The target is the pyridoxamine 5'-phosphate oxidase N-terminal domain-containing protein from Cyanophyceae.

Target sequence: MPKLSSEKLHQLYHDFTKQFKSVVLATTSEIGEPQASYAPCVMDKARNIYVFVSGLSAHTQNLTTTGKVSALFVQDESQTTQMFARQRLSYSCTASLLERDSELWQAIAQQFEARFGSIVELMIGLPDFRIFQLRPHSGRFVLGFGAAYDIDPNDLSQLIDRKEDNDQTEGG

Starting nanobody, numbered sequentially along the chain: DVQLQESGGGLVQAGGSLRLSCAASGSISSLNSMGWWRQAPGKEREFVARITSSGRIYLADSVKGRFTISIDSAENTLALQMNRLKPEDTAVYYCFAVRNDVYWGQGTQVTVSS

The two are predicted to dock like this:
Amino acid sequence: MPKLSSEKLHQLYHDFTKQFKSVVLATTSEIGEPQASYAPCVMDKARNIYVFVSGLSAHTQNLTTTGKVSALFVQDESQTTQMFARQRLSYSCTASLLERDSELWQAIAQQFEARFGSIVELMIGLPDFRIFQLRPHSGRFVLGFGAAYDIDPNDLSQLIDRKEDNDQTEGG
Amino acid sequence: DVQLQESGGGLVQAGGSLRLSCAASGSISSLNSMGWWRQAPGKEREFVARITSSGRIYLADSVKGRFTISIDSAENTLALQMNRLKPEDTAVYYCFAVRNDVYWGQGTQVTVSS
């Protein structure tokens, strides 16, 4: 049975987001109009995603008014050998604005400065920029055909098998 | 990597002043920002002050008007001038620097007696 060990699978999951400096966002307006966009990001150890966005952008308005977002990390096409099985990780998230100049805001701003350099210093000084915390409550990680996993909503560091798709012990 | 070493901590009476210094192993001009956090016993670390490479300064509300942050490029050091010190300022003060990661010093103790 060519099945990844749980240890190897979880290492791949943990390492997957490290290759990304930005995240694709799916937001909706108050009337349900969908929008696709992206934002530069950092993550914390609890797998919260922090996005640095302009207050003038439509996705920022959507995050503010709805507090909901789907976040997608998708492997670059140049690194994908089978496009029908492209590796990806999505999270359904609640979004919250960080209070400017709070301790958390300063810690996250420092991480953005470390990751993206002096451009962040300039942008942080502009009063219309925002940092949102995206808190995952569910998600799905796909490595390829037959290798799709739900994220444990009680522990975002853990993957669970979908029993309907992956339970082969009794059906054989 | 950036190595940081704090100095200038000590014991001071309320209303007094102290000046902390932080020496960096590489040129300070190559850093995006530097600053200070502090941690009192039994409390979480809290932000104190940050200065960016463009000279922009951020101060925690609790220290505005009393603390001044600056860089001495000639000595390659960061300084924190702390005036009108209060017992609530008692903490270990940690220097930090930002480049490709966030780097921390070992901390220096500041104790303000009443």

All structures and binding effects described here were computed, and none were measured.

Round 1 tried T52I in CDR2, which ranked worse than the parent sequence. The nanobody's Thr52 had rested against target Glu121 and hydrogen-bonded to it, whereas the variant could not be placed reliably on the target. Isoleucine is bulkier and has no hydroxyl, so it probably made a poor neighbor for the carboxylate.

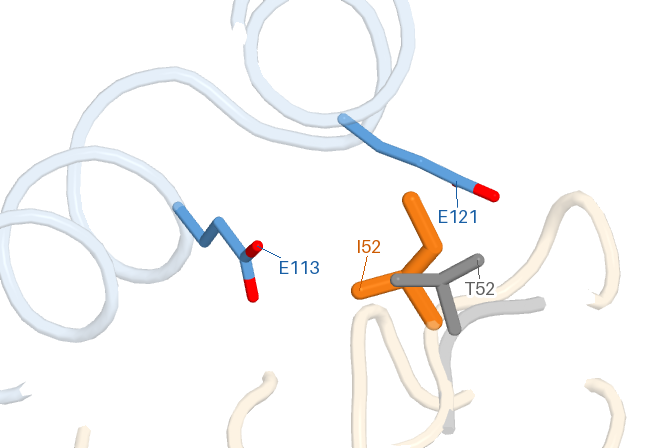
T52I laid onto the parent pose near target Glu113 and Glu121, with the old side chain gray, the new one orange and target residues blue. In every panel, a dashed line is a polar contact in that particular model; the discussion ignores those that don't recur across predictions.

In round 2, S54Y was predicted to bind more weakly. Ser54, also in CDR2, had hydrogen-bonded to target Glu121 through both backbone and side chain. The variant's placement was uncertain, but tyrosine may have held its hydroxyl too far out to replace serine's.

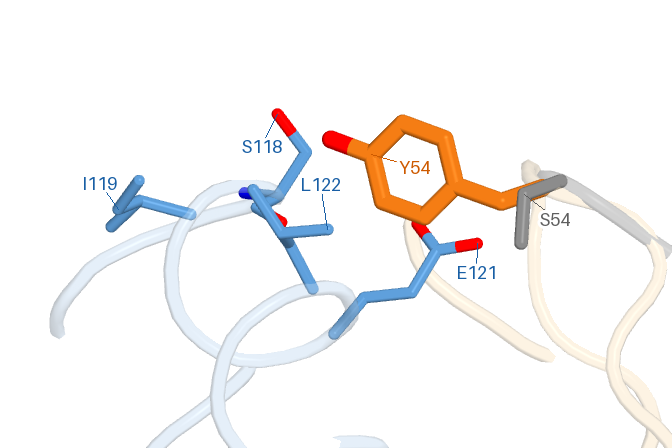
S54Y laid onto the parent pose near target Ser118, Ile119, Glu121 and Leu122.

The CDR3 mutation of round 3, N100L, underperformed in silico. Asn100 had only grazed target Ala114, and leucine gave no dependable model of the complex. So little contact hardly explained the loss, though a polar residue may have suited the loop better.

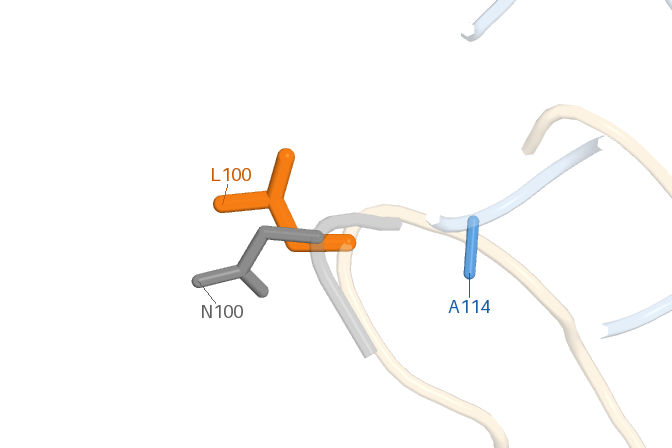
N100L beside target Ala114.

Round 4 brought V98P, which ranked worse. Val98 in CDR3 had lain against target Gln110, Glu113 and Ala114, while the proline variant had no clear binding mode. Proline removes a backbone NH and restricts the chain, which may have distorted the start of the loop.

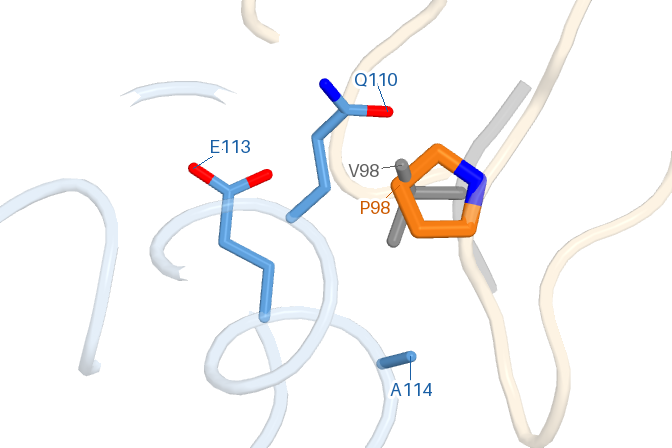
V98P with target Gln110, Glu113 and Ala114.

With N100I in round 5, the nanobody was expected to be a weaker binder. Asparagine's faint touch on target Ala114 again gave way to an unreliable model. Leucine and isoleucine fared alike, suggesting that this spot offered little for a branched hydrophobic group to bury itself against.

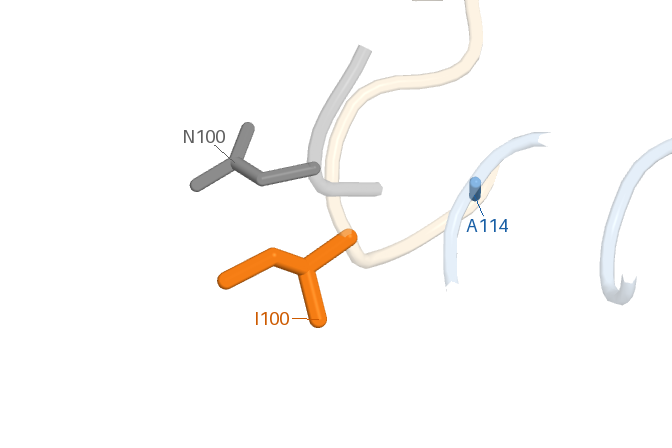
N100I beside target Ala114.

Round 6 tested V98A, which was predicted to bind more tightly and became the parent sequence. Ala98 kept valine's contact with target Ala114 but gave up Gln110 and Glu113. Elsewhere, hydrogen bonds appeared from the nanobody's Asn32 side chain and Asn100 backbone to the backbone of target Ala114, and from the backbone of framework Phe47 to target Glu103. A smaller side chain, without proline's constraints, perhaps let the nanobody settle closer to the helix.

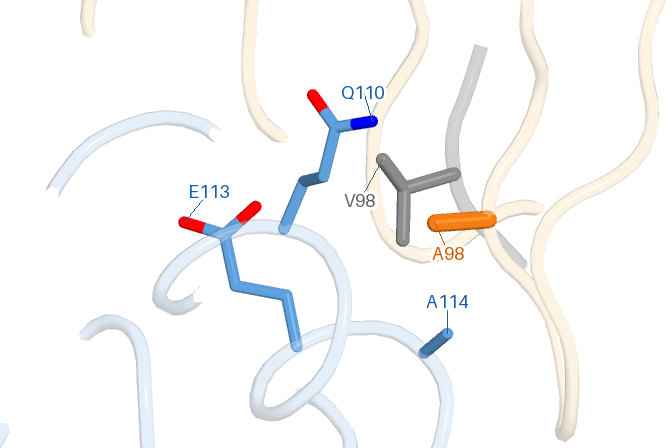
V98A with target Gln110, Glu113 and Ala114.

In round 7, S33A in CDR1 ranked about level with the parent sequence and was not kept. Ser33 had hydrogen-bonded to target Glu113, which alanine only brushed. The nanobody's Arg50 gained packing against that glutamate, possibly making up the difference.

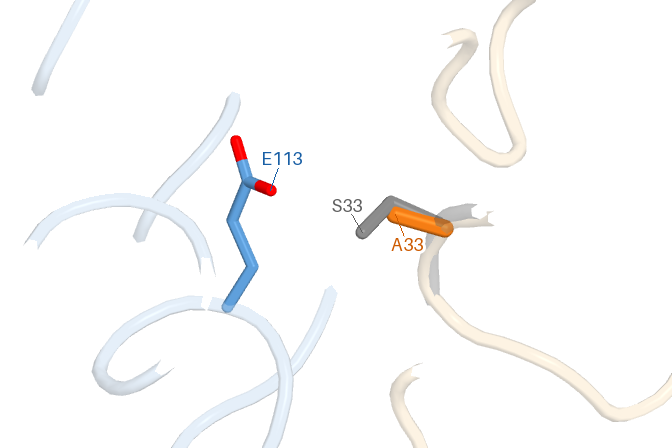
S33A beside target Glu113.

Round 8's mutation, S53R in CDR2, outperformed the parent sequence in silico and was carried forward with V98A. Ser53 had hydrogen-bonded to target Glu121 through its backbone and hydroxyl, yet Arg53 found no consistent partner. The bonds from the nanobody's Asn32 and Asn100 to the target's Ala114 backbone also disappeared. The contacts did not explain the gain, although a positive charge near acidic residues might have helped at longer range.

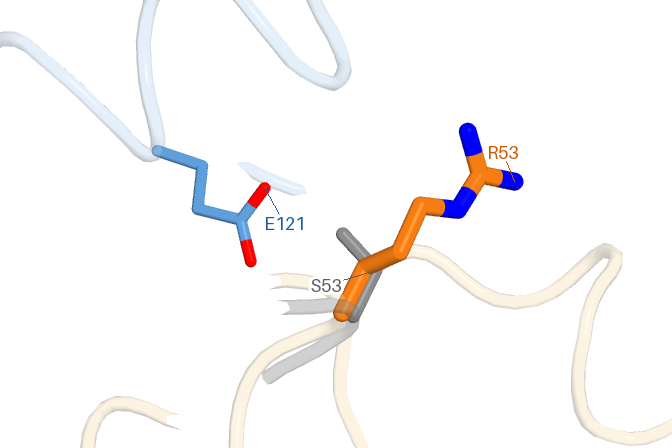
S53R beside target Glu121.

Y58F, in round 9, left predicted binding essentially unchanged, so tyrosine stayed. This CDR2 residue had leaned on target Trp105 and Gln106, and phenylalanine retained only Trp105. The hydroxyl and the glutamine contact therefore seemed to add little.

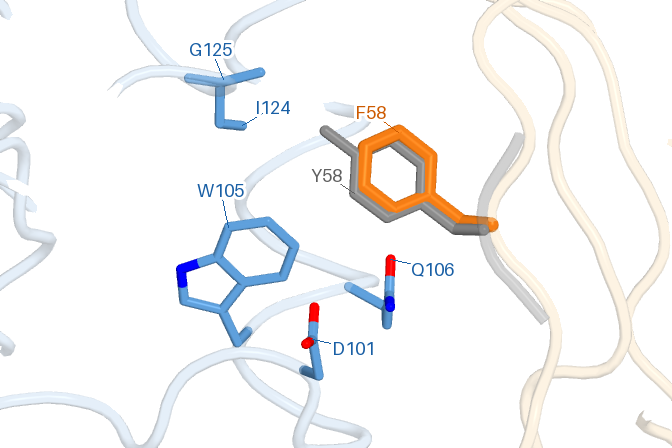
Y58F among target Asp101, Trp105, Gln106, Ile124 and Gly125.

Round 10 introduced T52H, which ranked far worse. Threonine's hydrogen bond and packing with target Glu121 were replaced by a complex too uncertain to interpret. Histidine can donate a hydrogen bond, so polarity alone was apparently not enough, and its ring may have been too large.

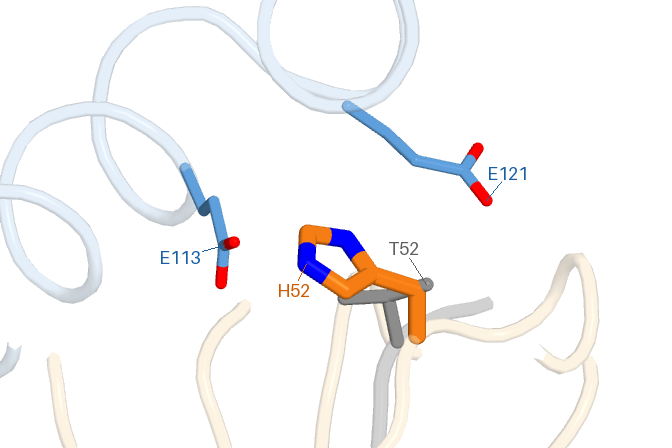
T52H with target Glu113 and Glu121.

In round 11, R50K was predicted to bind much more weakly. Arg50 in CDR2 had formed a salt bridge with target Glu113 while hydrogen-bonding to Gln106, and lysine yielded no trustworthy pose. The charge was the same, but a single amine probably could not span both partners as arginine's broad guanidinium group did.

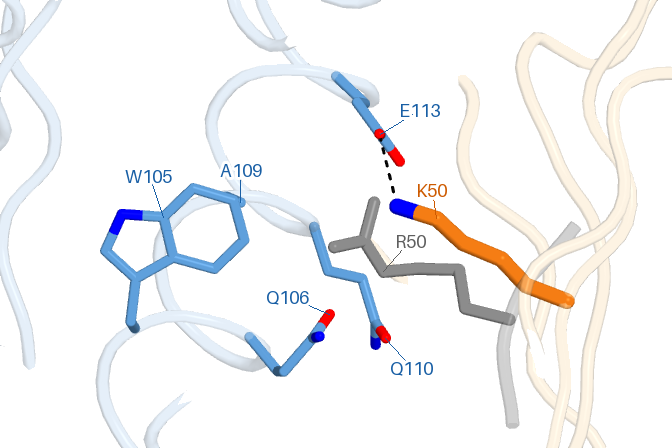
R50K among target Trp105, Gln106, Ala109, Gln110 and Glu113.

The mutation in round 12, F96L, underperformed badly in silico. Phe96 at the base of CDR3 had pressed against target Gln110, and the leucine variant could not be positioned with confidence. A flat ring may have supported the glutamine, or the nanobody's own loop, in a way that leucine could not.

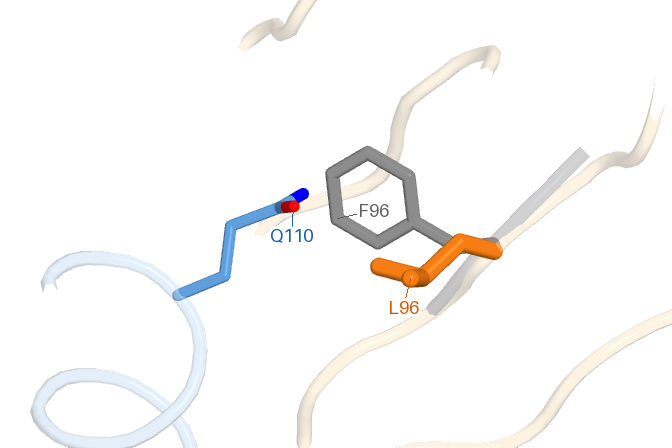
F96L beside target Gln110.

Round 13 tried N32V in CDR1, which was expected to be a stronger binder and joined the parent sequence. Asn32 had hydrogen-bonded to the backbone of target Glu113 and touched Glu113 and Gly117. Valine lost the bond but kept that packing and extended it to Glu121, while the nanobody's Arg53 gained a hydrogen bond to target Ser118. Glycine leaves the backbone exposed, and a compact nonpolar group plausibly covered that patch better. Arg53's new bond may also have contributed.

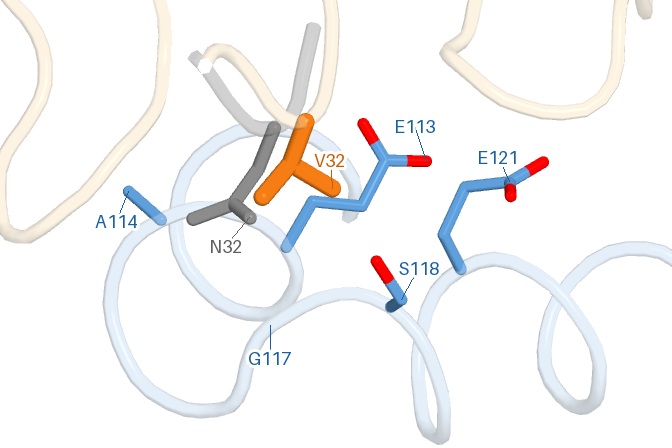
N32V among target Glu113, Ala114, Gly117, Ser118 and Glu121.

In round 14, Y58N ranked worse. Where tyrosine had packed against target Trp105 and Gln106, asparagine only skimmed Asp101 and Gln106, and framework Trp37 lost its contact with target Glu103. Since phenylalanine had been tolerated, the ring against Trp105 was probably what mattered.

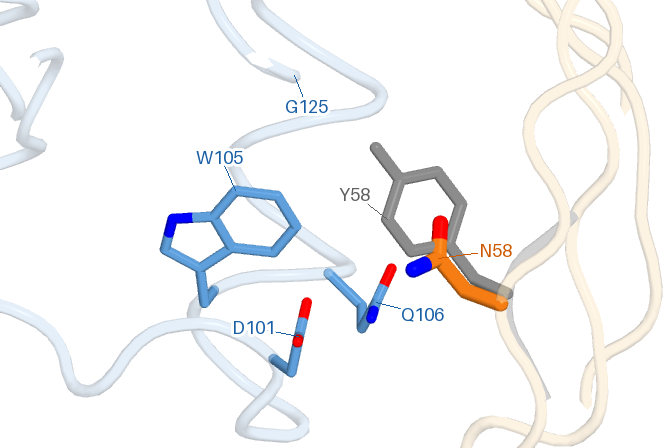
Y58N among target Asp101, Trp105, Gln106 and Gly125.

Round 15 brought T52S, which was predicted to bind more weakly. Serine kept both the hydrogen bond and the packing with target Glu121, so the contacts gave no clear reason. Threonine's methyl may have filled space or steadied the hydroxyl. Together with the isoleucine and histidine results, this suggested a need for both threonine's shape and its polarity.

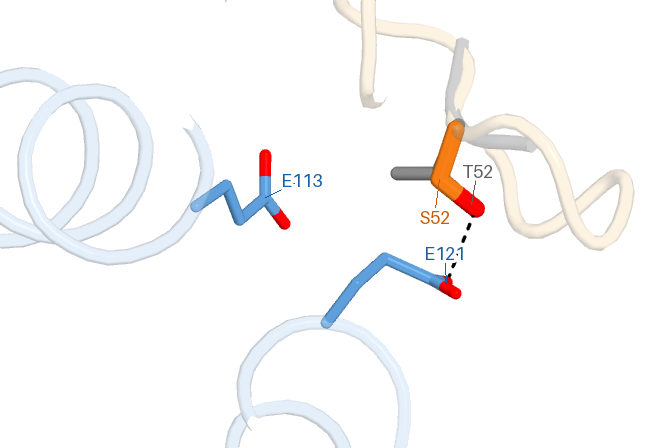
T52S with target Glu113 and Glu121.

With R50P in round 16, the nanobody ranked far worse and had no credible pose. Proline could supply neither arginine's salt bridge to target Glu113 nor its hydrogen bond to Gln106, and may also have disturbed the strand. As with lysine, losing the guanidinium group was a likely cause.

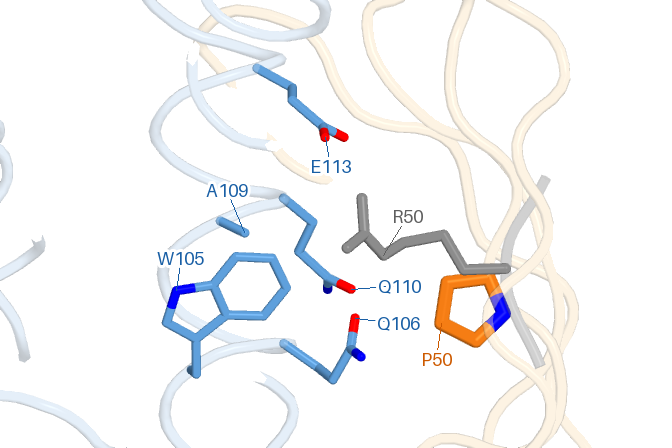
R50P laid onto the parent pose near target Trp105, Gln106, Ala109, Gln110 and Glu113.

The best design was N32V+S53R+V98A, which ranked far better than the starting nanobody and had a confidently predicted interface.

Final sequence: DVQLQESGGGLVQAGGSLRLSCAASGSISSLVSMGWWRQAPGKEREFVARITRSGRIYLADSVKGRFTISIDSAENTLALQMNRLKPEDTAVYYCFAARNDVYWGQGTQVTVSS

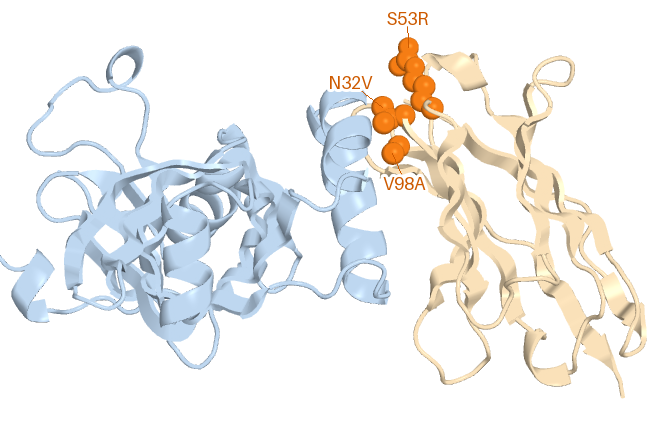
The final complex, with the target pale blue, the nanobody pale orange and the side chains that differ from the start as orange spheres.

Overall, the predictions favored a close fit along the target's mostly helical surface from Glu103 to Gly125. The most sensitive nanobody positions were Arg50, bridging target Gln106 and Glu113, Phe96 against Gln110, and Thr52 at Glu121. They also favored an aromatic ring at nanobody position 58 against target Trp105, serine at 54 beside Glu121, and small nonpolar residues at 32 and 98, facing Gly117 and Ala114 respectively. Arginine was preferred at 53 for less clear reasons, while the hydroxyls at 33 and 58 each appeared dispensable. The nanobody's Trp37, Phe47 and Arg56 also lined the interface but were never varied.

The changes to avoid, according to the predictions, were added bulk at 52 or 54, proline at 50 or 98, leucine or isoleucine at 100, and loss of the ring at 58 or 96. Even lysine for Arg50 and serine for Thr52 were disfavored, suggesting that this surface needed the right side-chain shape as well as the right charge or hydrogen-bonding group.